Side-chain substitutions in a nanobody against a galectin

The target is a galectin from Diprotodontia: MAQPIAAYDMNLTQGAFIRIAGDILPDARHFSIDIGEDNSNFALHFNARFNYLGSHHVIICNTKRGDYFGRERKMKHFPFQRGARTEIFIAFDERFFVVKLHDGFVFSFLNRTDTERINYVGTHGDIAVRSLGFE

The starting nanobody, numbered sequentially along its chain, is: QVQLQESGGGLVQPGGSLRLSCAASGFTDIVIVMSWVRQAPGEGREWVSSIEVNDGDTYYADSVKGRFTIARDNVKNTLYLLMDSLKSDDTAVYYCARLVLLPDGGPKKYWGQGTQVTVSS

The two are predicted to dock like this:
Amino acid sequence: MAQPIAAYDMNLTQGAFIRIAGDILPDARHFSIDIGEDNSNFALHFNARFNYLGSHHVIICNTKRGDYFGRERKMKHFPFQRGARTEIFIAFDERFFVVKLHDGFVFSFLNRTDTERINYVGTHGDIAVRSLGFE
Amino acid sequence: QVQLQESGGGLVQPGGSLRLSCAASGFTDIVIVMSWVRQAPGEGREWVSSIEVNDGDTYYADSVKGRFTIARDNVKNTLYLLMDSLKSDDTAVYYCARLVLLPDGGPKKYWGQGTQVTVSS
């Protein structure tokens, strides 16, 4: 279990980069990166699941509006290892988030919201974040 | 030198059809998403449609859903927008865009020069 990290009032617009570097805990069950307006409204909820909520070795991406998640999108690639160092890049392009994983795998996730800027970035779960960078 | 060039715009009556093309050249980086975006006079940009390169999934703005179709031809390196049932509200300059991944940097977006579509009665 690692301490969550949050950044507020970011005002990141199109073309912004977010870099998350951290260490996945040796007994990790899951971790998440949440990006959006605030801690209750995520344009992107990125959830890496080693063994969590009935899922095994899968990345689940979603949108959250208040208390409600939308339709899950399951990614077909899972490069994370318990106890390993990782780095995740997330770029914001009005209609899509682009996610680059440490092994070079890249995917996109549709921005299902009207948000044109990112004000919140947060991490939760079994990742000890070493750095959170913005461009 | 990367280049995107749109074509196929023109003047059409309401209810008509057009096919826009976007020829690409000089791209050596991994292309992630290809998109159409439009801009009417005096207005901001409006996203129209996108296709994800890896899995071929397509997405449409609500304003065009059911009327427009995004497609690509990988052999010709060309993106298309097939526009049916055109309305006066579709009048705009249409741009294609590519989101690519640079080898040692983050994603980068490239834009074409635009092609004019005019729908008038």
């Amino acid at each position: 279990m690692a301490q969550p990290i949050a950044a507020y009032d970011m005002n990141l617009t199109q073309g912004a980069f977010i870099r998350i570097a951290g260490d996945i805990l040796p007994d990790a069950r899951h971790f998440s990166i949440d990006i959006g307006e605030d801690n209750s409204n995520f344009a992107l909820h990125f959830n890496a699941r080693f063994n969590y909520l009935g899922s095994h070795h899968v990345i689940i991406c979603n949108t959250k509006r208040g208390d409600y998640f939308g339709r899950e999108r399951k990614m077909k690639h899972f490069p994370f290892q318990r106890g390993a160092r990782t780095e995740i890049f997330i770029a914001f392009d009005e209609r899509f988030f682009v996610v680059k994983l440490h092994d070079g795998f890249v995917f996109s996730f549709l921005n299902r919201t009207d948000t044109e800027r990112i004000n919140y970035v947060g991490t939760h779960g079994d990742i000890a974040v070493r750095s959170l960078g913005f461009e | 030198q990367v280049q995107l060039q749109e074509s196929g715009g023109g003047l059409v009556q309401p209810g008509g059809s057009l096919r826009l093309s976007c020829a690409a050249s000089g791209f050596t980086d991994i292309v992630i998403v290809m998109s159409w975006v439009r801009q009417a006079p005096g207005e901001g940009r409006e996203w129209v449609s996108s296709i994800e390169v890896n899995d071929g999934d397509t997405y449409y703005a609500d304003s065009v859903k059911g009327r427009f179709t995004i497609a690509r031809d990988n052999v010709k390196n060309t993106l298309y927008l097939l526009m049916d049932s055109l309305k006066s509200d579709d009048t705009a300059v249409y741009y294609c865009a590519r989101l690519v991944l640079l080898p040692d940097g983050g994603p980068k977006k490239y834009w074409g020069q635009g092609t004019q579509v005019t729908v008038s009665s």

Every structure and binding outcome here is a prediction, and none comes from measurement.

The first variant puts methionine in place of the binder's Ser50 and asparagine in place of Asp55, both in CDR2. The modelled interaction gets weaker. In the starting design, Ser50 rests against target Phe96, and Asp55 forms a salt bridge with target Arg73. The variant cannot be placed reliably on the target, so crowding and loss of charge are only possible explanations. The starting design remains the template, the sequence on which the next variant is built.

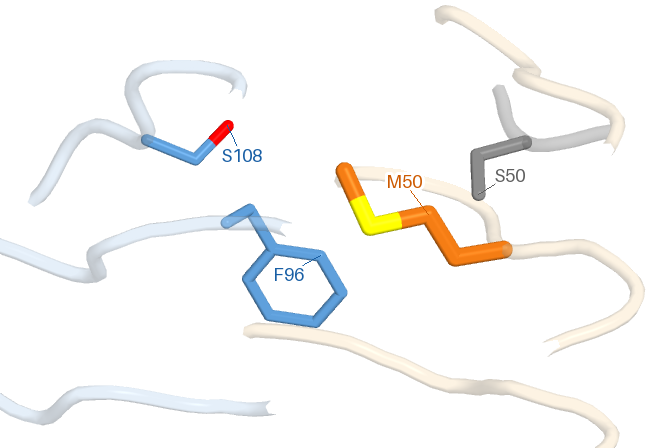
Methionine (orange) in place of Ser50 (gray), with target Phe96 and Ser108 in blue. Only one of the repeated predictions is pictured each time, with dashes for its possible hydrogen bonds; the discussion ignores those that don't recur across predictions.

Valine in place of Pro107, in CDR3, brings a large predicted gain. Proline contacts target Phe17 and Ala91, whereas valine contacts Ala91 and Val98, the latter no longer touched by binder Leu99. A small branched side chain may fit this nonpolar strand surface better, and removing proline may also free the loop backbone. This variant becomes the template.

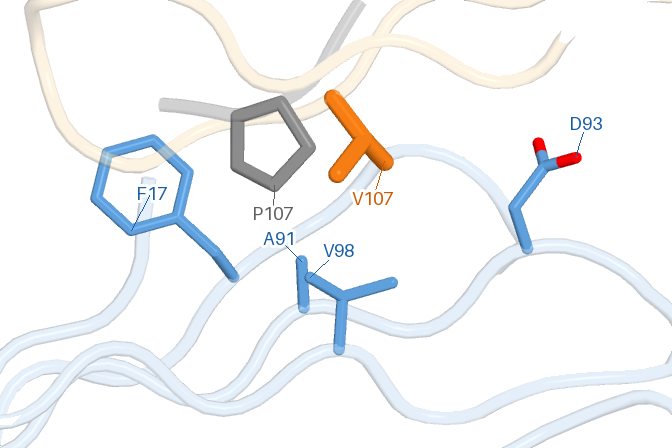
Valine in place of Pro107, with target Phe17, Ala91, Asp93 and Val98.

With aspartate in place of Tyr59 in CDR2 and tryptophan in place of Asp104 in CDR3, predicted affinity falls sharply. Tyr59 lies against target Phe96 and Leu110, contacts that aspartate trades for a salt bridge with target Arg71. Asp104 touches target Phe17, but tryptophan finds no lasting partner. Lost packing plausibly outweighs the new ion pair, although the two effects cannot be separated. Neither substitution is kept.

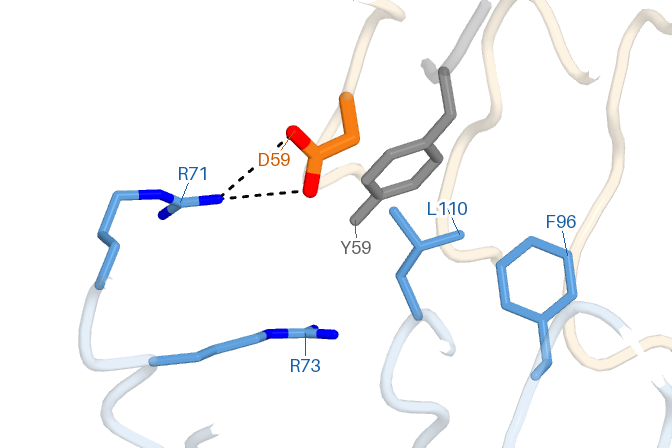
Aspartate in place of Tyr59, with target Arg71, Arg73, Phe96 and Leu110.

Lysine in place of Leu99, in CDR3, greatly underperforms the template in silico. Leucine sits against target Asp93, so a positive charge might seem a natural partner. However, the variant yields no dependable binding geometry, leaving the cause uncertain. The cost of stripping water from lysine at the interface is one possibility. Leu99 stays.

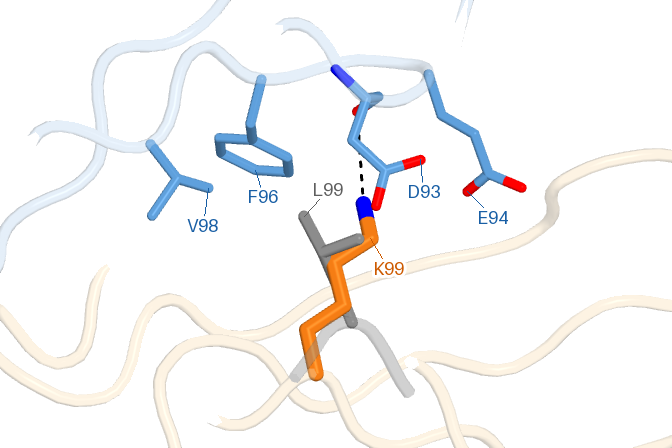
Lysine in place of Leu99, with target Asp93, Glu94, Phe96 and Val98.

Histidine in place of Leu101, also in CDR3, leaves predicted affinity about the same. Histidine preserves leucine's contact with target Val106 and reaches target Lys100, while binder Ile32 also comes to touch Val106. The position appears to tolerate a more polar side chain of similar size, but the added contacts bring no clear advantage, and the template keeps leucine.

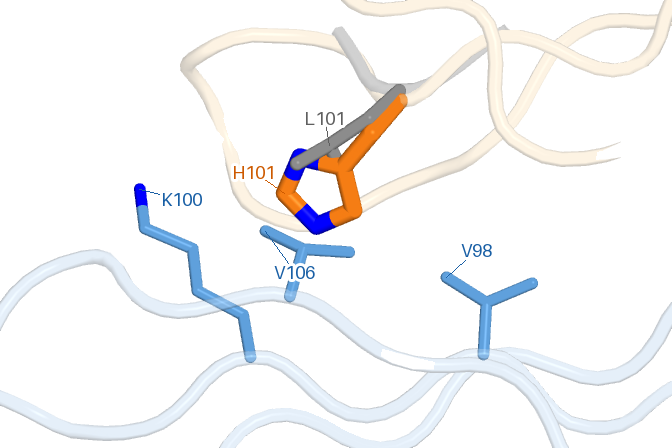
Histidine in place of Leu101, with target Val98, Lys100 and Val106.

The next variant has leucine in place of the binder's Val107 and shows a predicted loss. Both side chains meet target Ala91 and Val98, so the contact partners do not explain the difference. Leucine is longer and branches farther from the backbone, which may suit the available space less well. Valine is retained.

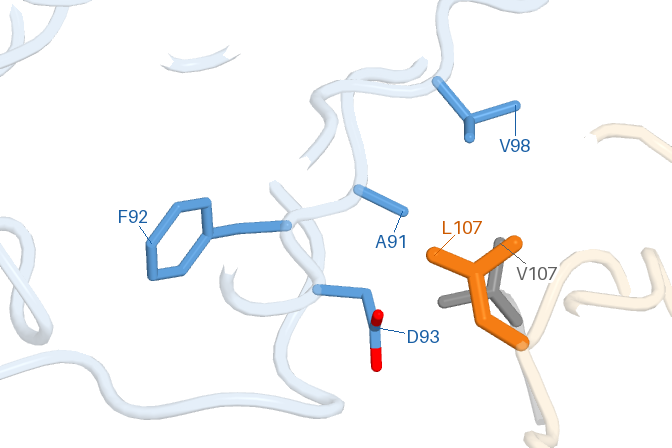
Leucine in place of Val107, with target Ala91, Phe92, Asp93 and Val98.

When the binder carries arginine in place of Tyr59, the modelled interaction gets much weaker. Arginine hydrogen-bonds to the side chain and backbone of target Ser108, but gives up the packing on Phe96 and Leu110. It also brings a positive charge close to target Arg73, which loses its salt bridge with binder Glu52. Together with the aspartate variant, this suggests that new polar bonds are a poor exchange for the aromatic ring. Tyr59 remains.

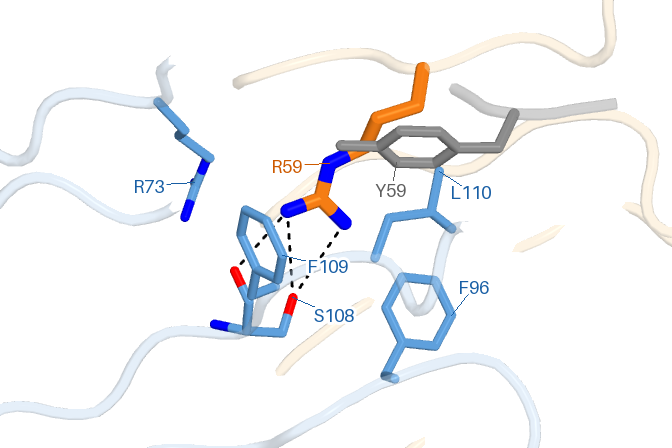
Arginine in place of Tyr59, with target Arg73, Phe96, Ser108 and Leu110.

Leucine in place of Val33, in CDR1, lowers predicted affinity. Either residue touches target Phe96, but with leucine present, binder Glu52 loses its contact with that ring, while binder Leu101 gains one with target Lys100. The extra bulk may disturb the fit around Phe96. The template is unchanged.

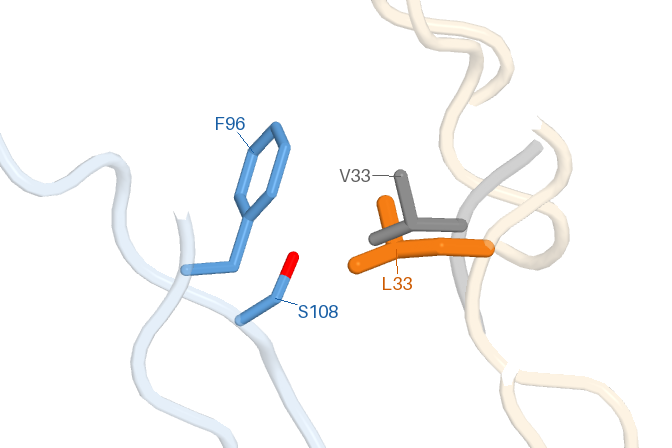
Leucine in place of Val33, with target Phe96 and Ser108.

Combining threonine in place of Leu99 with isoleucine in place of Val107 gives a predicted loss. Threonine maintains the contact with target Asp93 and adds a hydrogen bond to it. Isoleucine keeps target Ala91 and Val98 and also reaches Asp93, against which binder Lys109 now packs. Enclosing a carboxylate may cost more than the hydrogen bond returns, though neither substitution can be blamed alone. Both are set aside.

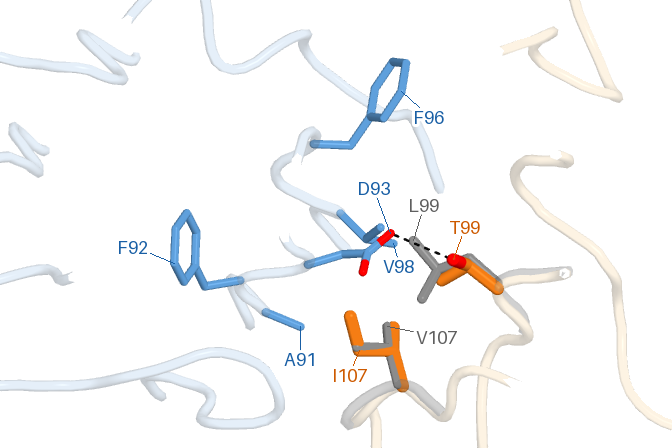
Isoleucine in place of Val107 and threonine in place of Leu99, with target Ala91, Asp93, Phe96 and Val98.

With tyrosine in place of the binder's Val33, predicted affinity falls steeply. Tyrosine still meets target Phe96 and adds hydrogen bonds to the backbone and side chain of target Asp93, but binder Val107 loses contact with target Val98. As with leucine, the likely problem is size, with the larger ring perhaps displacing CDR3. Val33 stays.

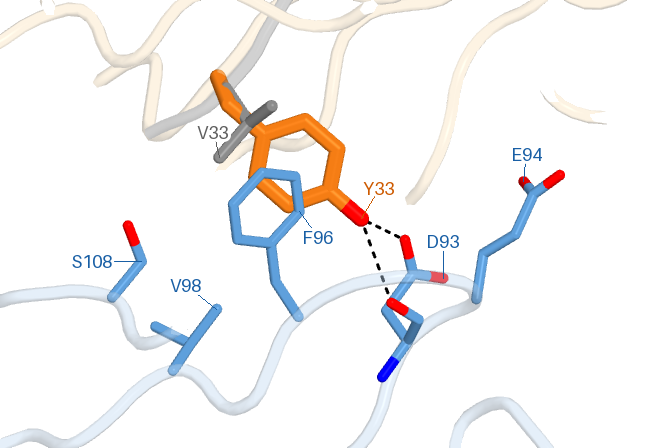
Tyrosine in place of Val33, with target Asp93, Phe96 and Val98.

Histidine in place of Ile32, in CDR1, produces a large predicted loss. Isoleucine rests on target Val98, whereas histidine touches target Val106 instead. These valine side chains offer no hydrogen-bonding partner to an imidazole ring, so the patch probably prefers an aliphatic residue. The substitution is dropped.

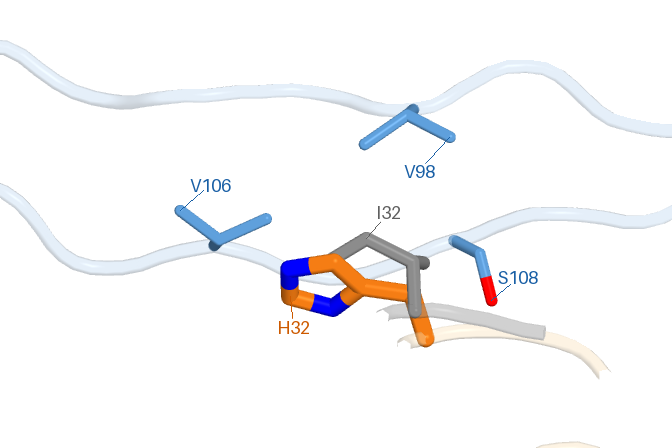
Histidine in place of Ile32, with target Val98, Val106 and Ser108.

A variant with alanine in place of Leu101 and tryptophan in place of Val107 underperforms in silico by a wide margin. Alanine still reaches target Val106, but tryptophan keeps only target Ala91 and loses Val98. Farther away, the salt bridge from binder Asp57 to target Arg73 disappears. An oversized residue at 107 would agree with the earlier leucine result, although shortening residue 101 may contribute. Neither is carried forward.

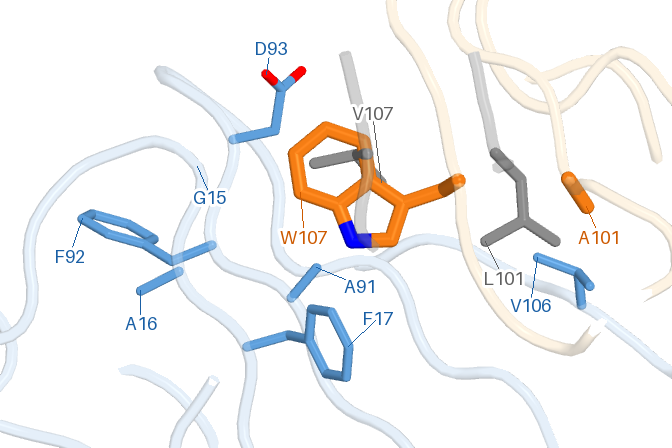
Tryptophan in place of Val107 and alanine in place of Leu101, with target Phe17, Ala91 and Val106.

With histidine in place of Gly105, in CDR3, the modelled interaction gets stronger. Glycine only grazes target Phe17, Phe89 and Ala91, while histidine settles against both phenylalanines. Its flat ring probably covers aromatic surface that glycine leaves open, outweighing a lost contact between binder Glu52 and target Phe96. His105 joins Val107 in the template.

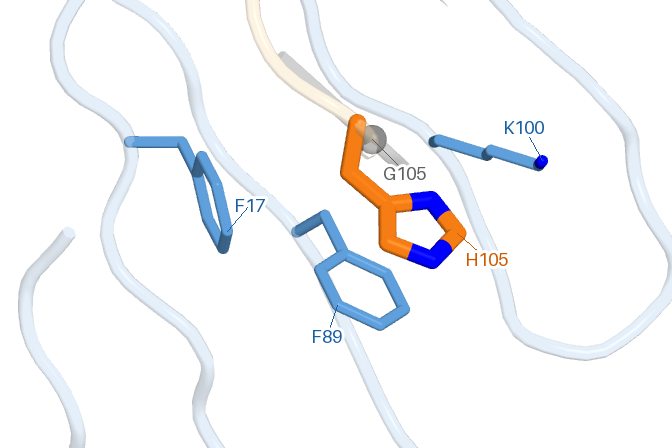
Histidine in place of Gly105, with target Phe17, Phe89 and Lys100.

Proline in place of Ile32, together with tryptophan in place of Asn54 in CDR2, outperforms this template in silico. Proline keeps the contact with target Val98 and adds Val106, which binder Ile30 now touches too. Asn54 hydrogen-bonds to the backbone of target Val106; tryptophan bonds instead to the backbone of Ser108 and spreads across target Arg73, Met75, Phe107 and Ser108. The broad indole and the compact, nonpolar proline could each help, and their shares are unknown. Both enter the template.

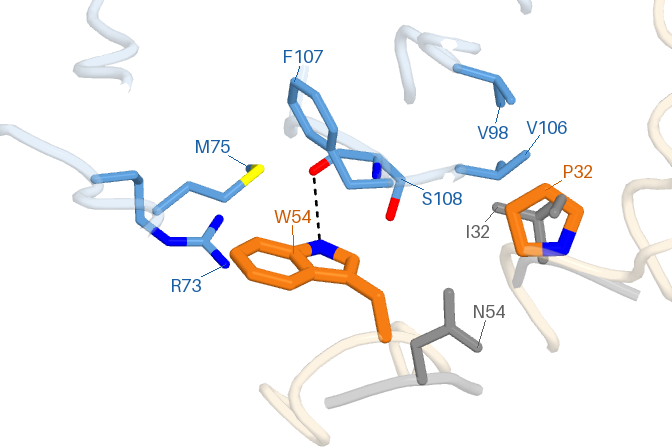
Tryptophan in place of Asn54 and proline in place of Ile32, with target Arg73, Met75, Val98, Val106, Phe107 and Ser108.

Alanine in place of Asp57 in CDR2 and serine in place of Lys109 in CDR3 leave the modelled interaction essentially unchanged. The original residues form salt bridges with target Arg73 and Asp93, respectively, and the shorter replacements scarcely reach these partners. The bridges seem to add little, perhaps because water competes for the charges and binder Glu52 and Asp55 are also available to Arg73. The template stands.

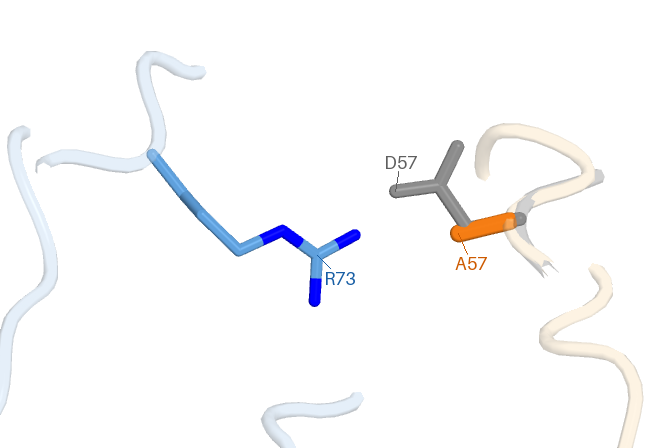
Alanine in place of Asp57, with target Arg73.

The best design overall carries Pro32, Trp54, His105 and Val107. Its interface is predicted with confidence, and it far outperforms the start in silico. Its sequence is: QVQLQESGGGLVQPGGSLRLSCAASGFTDIVPVMSWVRQAPGEGREWVSSIEVWDGDTYYADSVKGRFTIARDNVKNTLYLLMDSLKSDDTAVYYCARLVLLPDHGVKKYWGQGTQVTVSS

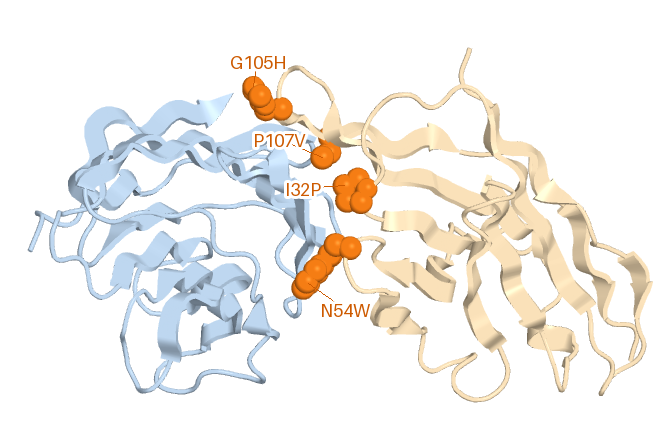
The final complex, with the target in pale blue, the binder in pale orange and the side chains that differ from the start as orange spheres.

Against this target, the predictions favor closely fitted packing on the nonpolar side chains of the strands. Binder positions 33 and 107 do best with valine, the first against target Phe96 and the second against Ala91 and Val98. An aliphatic residue at 32 suits target Val98 and Val106, while 101 accepts leucine or histidine. Rings are favored where there appears to be room: Tyr59 on target Phe96 and Leu110, His105 on target Phe17 and Phe89, and Trp54, assessed only alongside Pro32, on target Met75 and Phe107. Acidic CDR2 residues complement target Arg73, although the salt bridges from binder Asp57 and Lys109 appear dispensable.

The predictions argue against larger side chains at binder positions 33 and 107, histidine at 32, lysine at 99, and a charged residue in place of Tyr59. They also discourage adding hydrogen bonds or salt bridges at the expense of existing nonpolar packing.